Designing a nanobody against an IDEAL domain-containing protein

How do you cover a patch of oily side chains while satisfying the polar groups around it? That is the problem posed by this site on an IDEAL domain-containing protein from Bacillaceae, where leucine, valine and phenylalanine lie among glutamines and exposed backbone.

Target: MMINLYAQWCVNHEIDAVKLYKQAYPSQQDNELLVSIIDDTEKNSLQVNTDTLLQVLQLFGNDDLAFEVSQAALKQK

Starting nanobody: QVQLVESGGGLVQAGGSLRLSCAASGRIFSAILMGWFRQAPGKERESVAAINTTGGGTHYADSVKGRFTISRDNSKNTVYLQMNSLKPEDTAVYYCAAVVLLEGGSEEVNVYWGQGTQVTVSS

Co-folded model of the target and the binder:
């Protein structure tokens, strides 16, 4: 569930979800589930604003990914 | 559009138990995630526990693992937090949060928060 929201946010903002995920968790192996979810994700089929995603990530204890998402969002403008 | 109402807070002695409830009402298609945060005076708000739609995906803060249990009743859009073996360090305002997809064809995911319920654990 959480990874689907993360992928949707990345696709909506044209951010490389695999690369950003690797920045948050550099010691983890490639996530084939994430890749398959991205491939099935249609841009803007679900609207996920950045604040919503950050709260979800924090709720599930993914503070490292939340930090990377916040930094990526700042670079968007 | 969506209201979250917490209940079950109060004053309890160390070692005691409390059960928090949070009921979501409104035009809800799906409550994708529900969970609890807490904030003690002078501290940043921290996550406590979260649960996904099916109940199979849970998360707990390290400080509460083994003492707190989150559960939900999807027929009532209600989440529960069973808090056992309470310590003075658990004293905080506890906030319910829900990640909701609204009824009525909206394709937007939103987060809603409750007003908070005070939990005080005396030594």
């Amino acid at each position: 569930m959480m990874i689907n929201l993360y992928a949707q946010w990345c696709v909506n903002h044209e951010i490389d979800a695999v690369k950003l995920y690797k920045q948050a968790y550099p010691s983890q192996q490639d996530n084939e589930l994430l890749v398959s979810i991205i491939d099935d994700t249609e841009k803007n089929s679900l609207q996920v604003n950045t604040d919503t995603l950050l709260q979800v990530l924090q709720l599930f204890g993914n503070d490292d990914l939340a930090f990377e998402v916040s930094q990526a969002a700042l670079k968007q403008k | 559009q969506v209201q979250l109402v917490e209940s079950g807070g109060g004053l309890v002695q160390a070692g005691g138990s409390l059960r928090l409830s949070c009921a979501a009402s409104g035009r809800i298609f799906s409550a994708i995630l529900m969970g609890w945060f807490r904030q003690a005076p002078g501290k940043e708000r921290e996550s406590v526990a979260a649960i996904n739609t099916t109940g199979g995906g849970t998360h707990y803060a390290d400080s509460v693992k083994g003492r707190f249990t989150i559960s939900r009743d999807n027929s009532k859009n209600t989440v529960y937090l069973q808090m056992n073996s309470l310590k003075p360090e658990d004293t905080a305002v506890y906030y319910c949060a829900a990640v909701v997809l609204l009824e009525g064809g909206s394709e937007e995911v939103n987060v809603y928060w409750g007003q908070g319920t005070q939990v005080t654990v005396s030594s």

Each outcome reflects a computed picture of the complex, and neither structures nor results are measured. Numbering is sequential, not by an antibody scheme.

Initially, binder Leu33, Phe37, Ala50, His59 and Val99 cover the target's helical patch of Val56, Leu59 and Phe60, while CDR3 pairs with the backbone of target Gln47. Every swap is made in the binder, on the best design so far, called the parent sequence.

1. After swapping Ala50 to Thr and Glu108 to Leu, does binding go down? Result: Yes, predicted binding goes down. In the parent sequence, CDR2's Ala50 rests on target Leu59 and Phe60, and CDR3's Glu108 on target Gln47. The variant cannot be placed reliably, and either swap could be responsible.

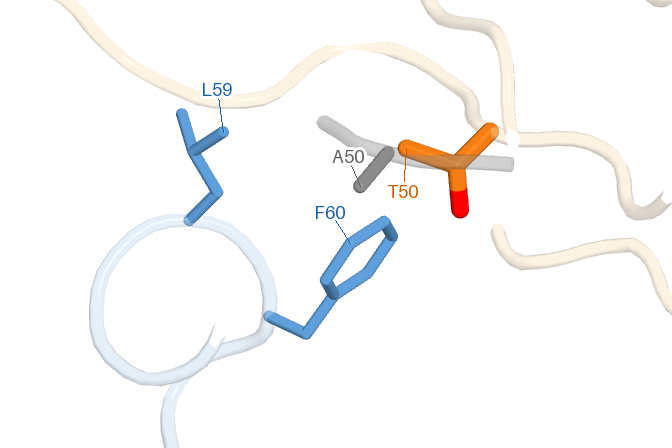
Ala50 to Thr beside target Leu59 and Phe60, with the old side chain gray, the new one orange and target residues blue. Here and below, any dashes link polar atoms that lie close in one sampled model; the text counts only contacts that most of the models share.

2. Can we order Asn52 to Arg without worrying about losing binding? Result: No, binding is expected to drop. This CDR2 asparagine grazes target Phe60, and with arginine no convincing complex emerges. The longer side chain may be hard to accommodate among its present neighbours.

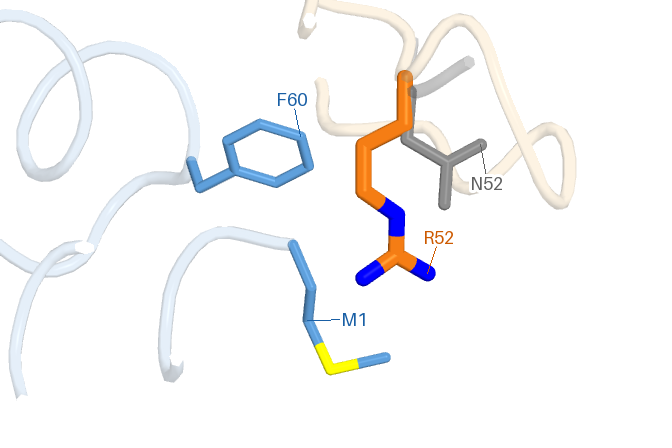
Asn52 to Arg, with target Met1 and Phe60.

3. Will Gly35 to Tyr let the binder engage more strongly? Result: No, less strongly, by prediction. Gly35 in CDR1 sits just within reach of target Leu59. The variant's docking is uncertain, perhaps because a ring has no room there.

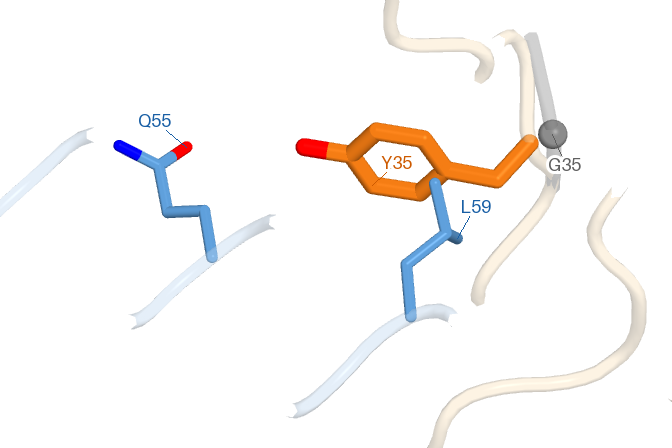
Gly35 to Tyr, laid onto the parent sequence's pose near target Gln55 and Leu59.

4. Is Asn110 to Asp tolerated without loss of affinity? Result: Yes, with predicted affinity about unchanged. Either residue at this CDR3 position only brushes target Thr52, so the added charge seems to matter little. The swap is not kept.

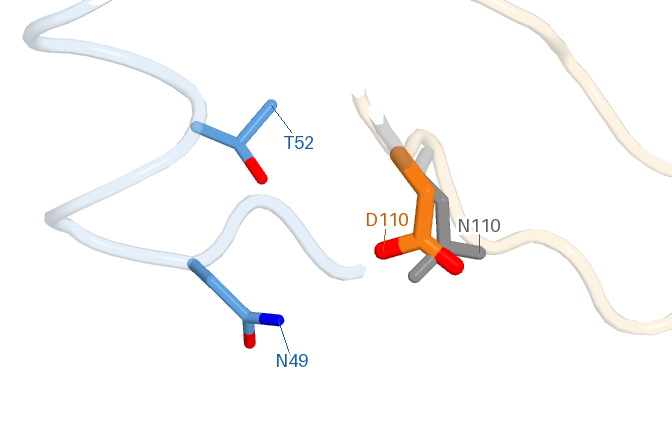
Asn110 to Asp, with target Asn49 and Thr52.

5. After Ala50 to Met and Val111 to Gln, does binding fall? Result: Yes, computed binding falls. Ala50 meets target Leu59 and Phe60, and CDR3's Val111 meets target Thr52 and Gln55, but the variant finds no dependable fit. Bulk at 50 or polarity at 111 could explain it.

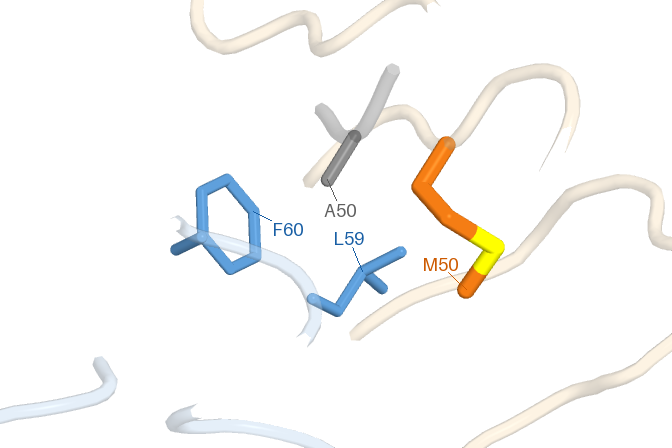
Ala50 to Met, with target Leu59 and Phe60.

6. Can we make Glu107 to Arg without sacrificing binding? Result: Yes, binding is predicted to improve. Both residues link CDR3 to target Gln47 by backbone hydrogen bonding, so the contacts do not explain the gain, though reversed charge might. This variant becomes the parent sequence.

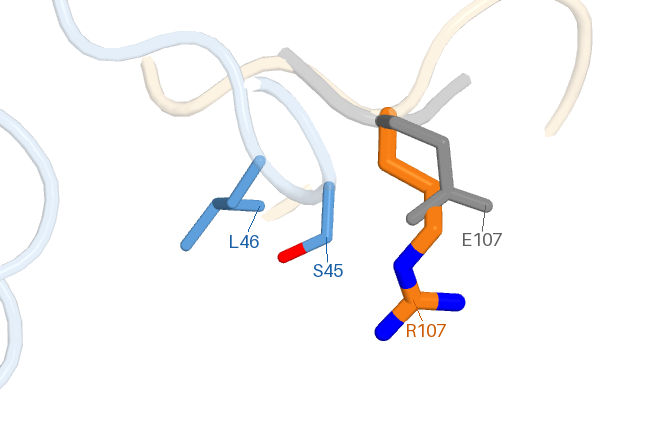
Glu107 to Arg, with target Ser45 and Leu46.

7. Will Arg107 to Gln with Val109 to Asn tighten the grip? Result: No, the modelled grip is far weaker. Both original residues pair with the backbone of target Gln47, and Val109 also nestles against target Leu5, Leu46, Val48 and Thr52. No trustworthy arrangement remains. A polar amide in that oily recess is plausibly costly, although neither swap is isolated.

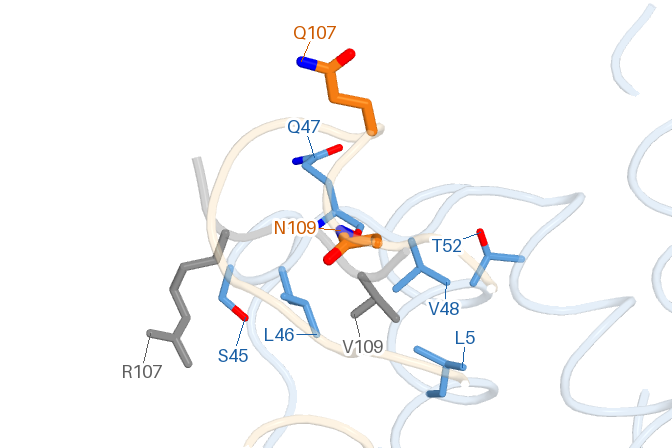
Val109 to Asn and Arg107 to Gln, with target Leu5, Leu46, Gln47 and Thr52.

8. Are Ile32 to Tyr and Val109 to Ile tolerated? Result: Yes, computed affinity stays about level. CDR1's position 32 still skims target Met1. Ile109 keeps the backbone pairing and most of valine's packing, though not with target Val48. Some contacts elsewhere lapse, including binder Trp113's hydrogen bond to target Gln55. The parent sequence stands.

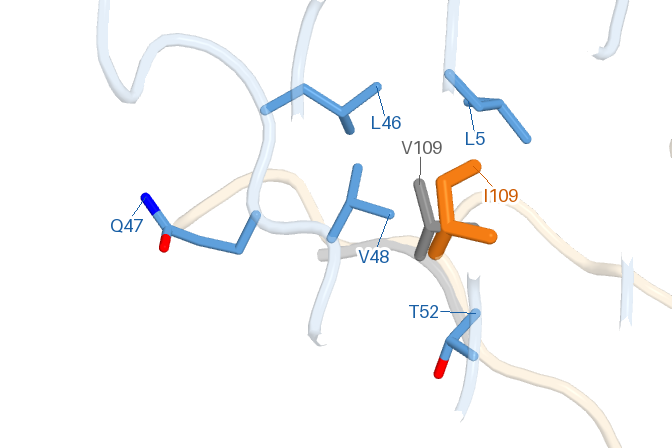
Val109 to Ile, with target Leu5, Leu46, Val48 and Thr52.

9. After His59 to Tyr and Glu108 to His, does binding go down? Result: No, predicted binding goes up instead. CDR2's Tyr59 still lies against target Phe60 and Gly61, without histidine's hydrogen bond to the Phe60 backbone, and His108 stays on target Gln47. Binder Phe37 gains target Gln58, while binder Leu33 and Val111 release target Val56 and Thr52. The larger ring or the removed negative charge may help, and both swaps are kept.

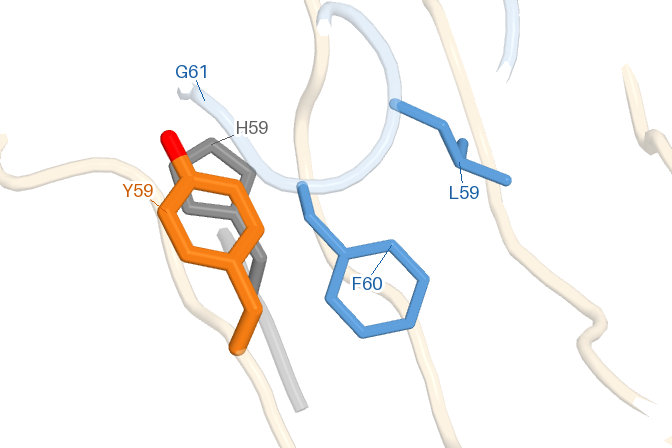
His59 to Tyr, with target Leu59, Phe60 and Gly61.

10. Can we order Leu102 to Glu without losing binding? Result: Yes, binding is expected to hold steady. Neither residue at this CDR3 position touches the target consistently, which may explain the indifference, although binder Trp113 loses its hydrogen bond to target Gln55. The swap is left behind.

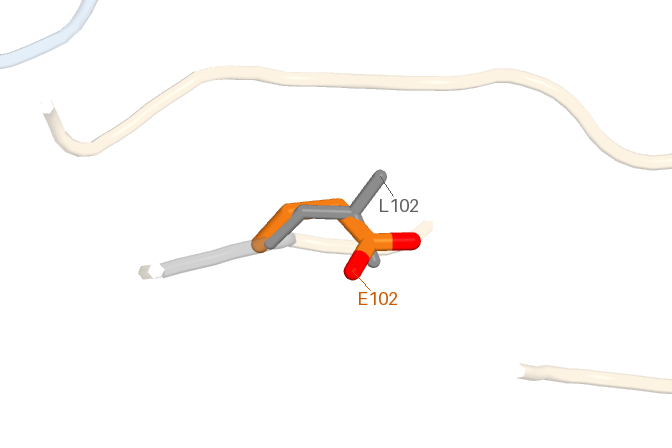
Leu102 to Glu, with no target residue near enough to draw.

11. Will Tyr59 to Val with His108 to Trp strengthen engagement? Result: No, predicted engagement is much weaker. The parent sequence sets Tyr59 against target Phe60 and Gly61, and His108 against target Gln47, whereas the variant has no clear placement. Losing one ring, enlarging the other, or both could be at fault.

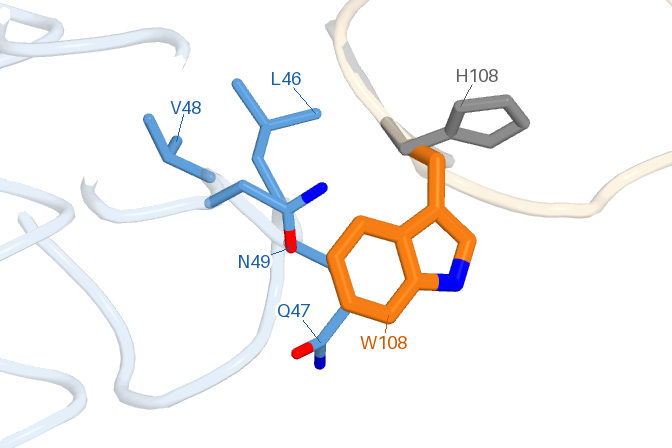
His108 to Trp, with target Leu46 through Asn49.

12. Are Gly35 to Leu, Ser106 to Asn and His108 to Lys tolerated together? Result: No, much of the predicted affinity is lost. Beforehand, Gly35 grazes target Leu59, while Ser106 brushes target Gln47 and His108 leans on it. Afterwards the complex is uncertain. Crowding at 35 would echo variant 3, but remains an inference.

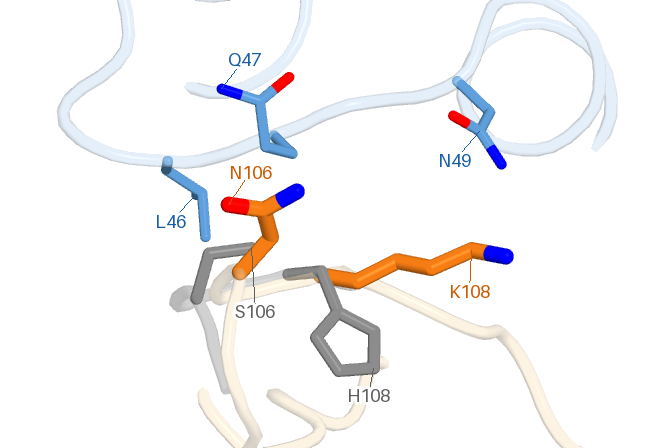
His108 to Lys and Ser106 to Asn, with target Leu46, Gln47 and Asn49.

13. After Leu101 to Glu, does binding decline? Result: Yes, modelled binding declines. Either CDR3 residue only just reaches target Leu46, but binder Phe37 loses target Gln58, and binder Trp113 its hydrogen bond to target Gln55. A carboxylate may suit this oily neighbour poorly.

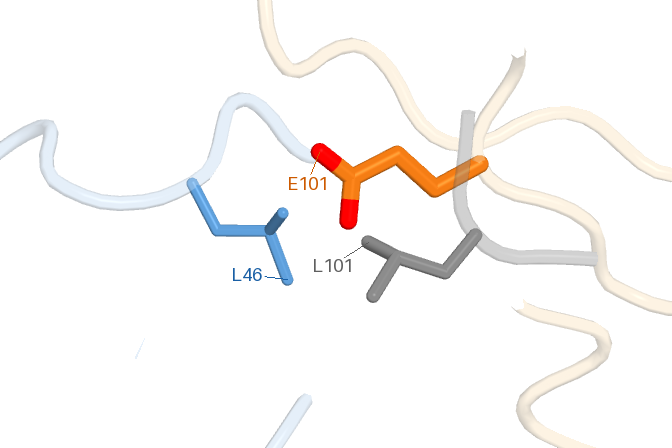
Leu101 to Glu, with target Leu46.

14. Can we make Val111 to Ile without giving up binding? Result: Yes, binding is expected to improve. Valine touches target Gln55, and isoleucine reaches target Thr52 as well, suggesting that the extra carbon fills a small gap. Ile111 joins the parent sequence.

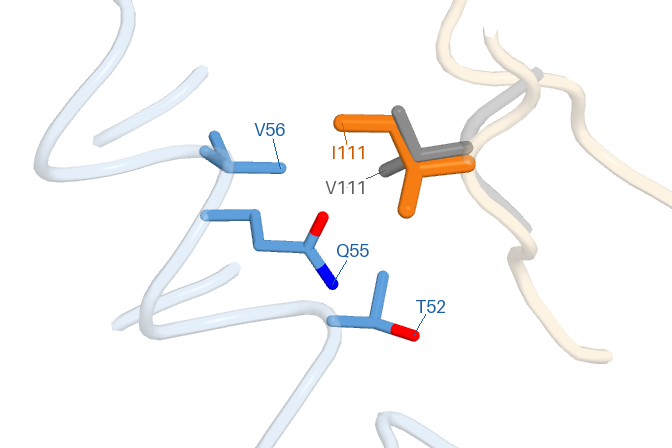
Val111 to Ile, with target Thr52, Gln55 and Val56.

15. Will Leu33 to Ala, Asn52 to Arg and Leu101 to Tyr let the binder engage more strongly? Result: Yes, more strongly, by prediction. CDR1's Ala33 retains target Met2 and Phe60 but releases Met1. Glancing contacts give way to packing, with Arg52 on target Met2 and Phe60, and Tyr101 on target Leu46. Binder Ile32 leaves target Met1, and binder Arg107 loses a hydrogen bond to target Ser45's backbone. Since Arg52 alone fares worse in variant 2, Ala33 may make room for it, though no swap can claim the credit. All three carry forward.

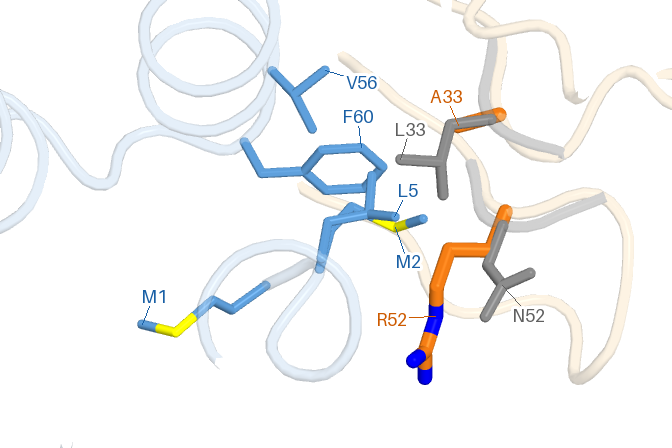
Leu33 to Ala and Asn52 to Arg, with target Met1, Met2 and Phe60.

16. Is Tyr59 to Pro tolerated without loss of affinity? Result: No, computed affinity drops. Proline keeps target Phe60 but misses target Gly61, and it may also strain the binder's backbone.

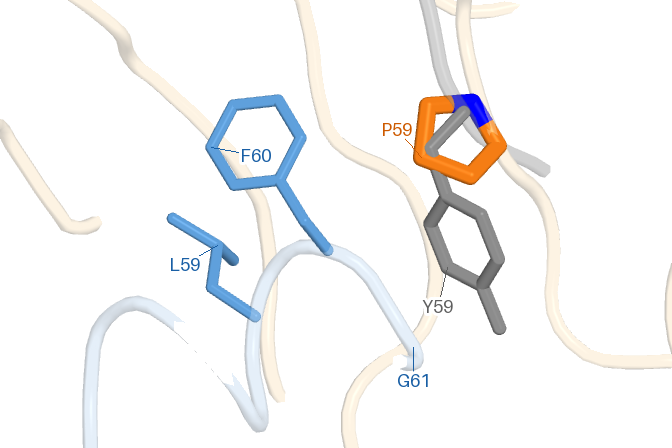
Tyr59 to Pro, with target Leu59, Phe60 and Gly61.

17. After Tyr59 to Val alone, does binding go down? Result: Yes, predicted binding goes down. Valine likewise holds target Phe60 and loses Gly61, while binder Ser47 shifts its hydrogen bond from the backbone of target Leu59 to that of Gln58. A ring's reach seems to matter here.

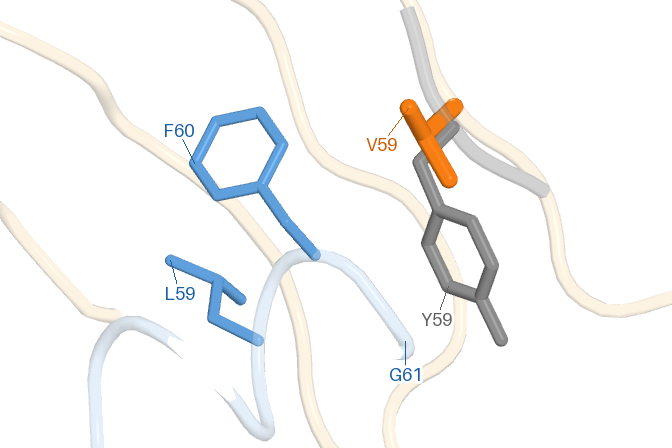
Tyr59 to Val, with target Leu59, Phe60 and Gly61.

18. Can we order Ile32 to Tyr with Arg107 to Glu and keep our binding? Result: No, binding is expected to drop. Position 32 trades target Met2 for Met1 and Leu5, while position 107 keeps its backbone pairing with target Gln47. Variant 6 casts suspicion on the glutamate, but tyrosine may contribute.

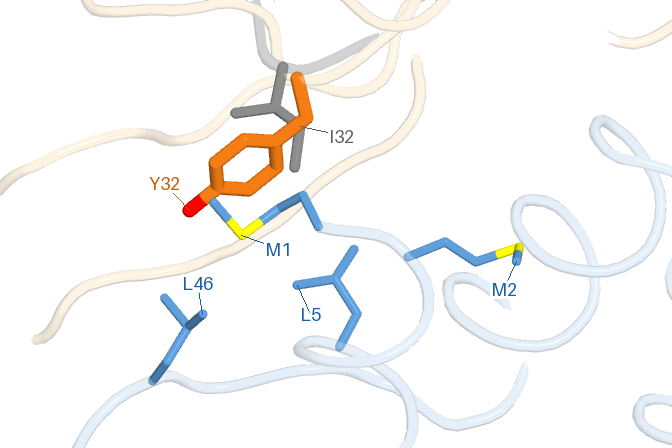
Ile32 to Tyr, with target Met1, Met2, Leu5 and Leu46.

The best design is variant 15, with a confidently modelled interface and far better predicted binding than the start. It has acquired Ala33, Arg52, Tyr59, Tyr101, Arg107, His108 and Ile111.

Final nanobody: QVQLVESGGGLVQAGGSLRLSCAASGRIFSAIAMGWFRQAPGKERESVAAIRTTGGGTYYADSVKGRFTISRDNSKNTVYLQMNSLKPEDTAVYYCAAVVYLEGGSRHVNIYWGQGTQVTVSS

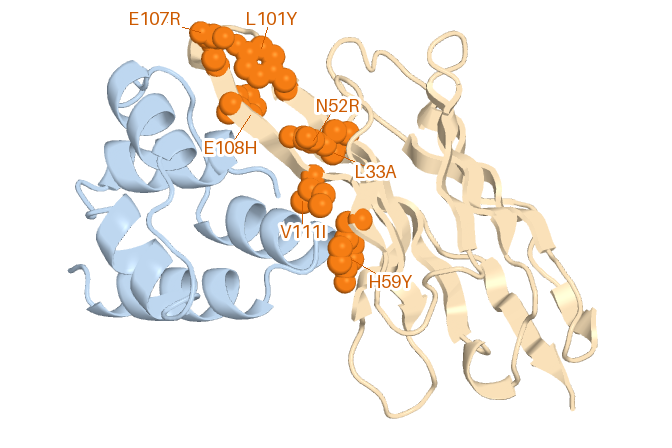
The final complex, target pale blue and binder pale orange, with side chains that differ from the start as orange spheres.

So what does this target want? Around target Leu59 and Phe60, the predictions favor a binder with small Gly35 and Ala50, alongside Phe37 and an aromatic residue at 59 that reaches target Gly61. They favor binder Ala33, Arg52 and Tyr101 as a set, covering target Met2, Phe60 and Leu46.

Along CDR3, they favor backbone pairing with target Gln47 through positions 107 and 109, with arginine over glutamate at 107 and a branched hydrophobic residue at 109. Binder Ile111 spans target Thr52 and Gln55, and the framework's Ser47 and Trp113 supply hydrogen bonds.

The predictions discourage bulk at binder position 35, proline or valine at 59, glutamate at 101, and Arg52 on its own. Less certainly, because those swaps come with others, they also discourage enlarging position 50 or placing polar amides at 109 and 111.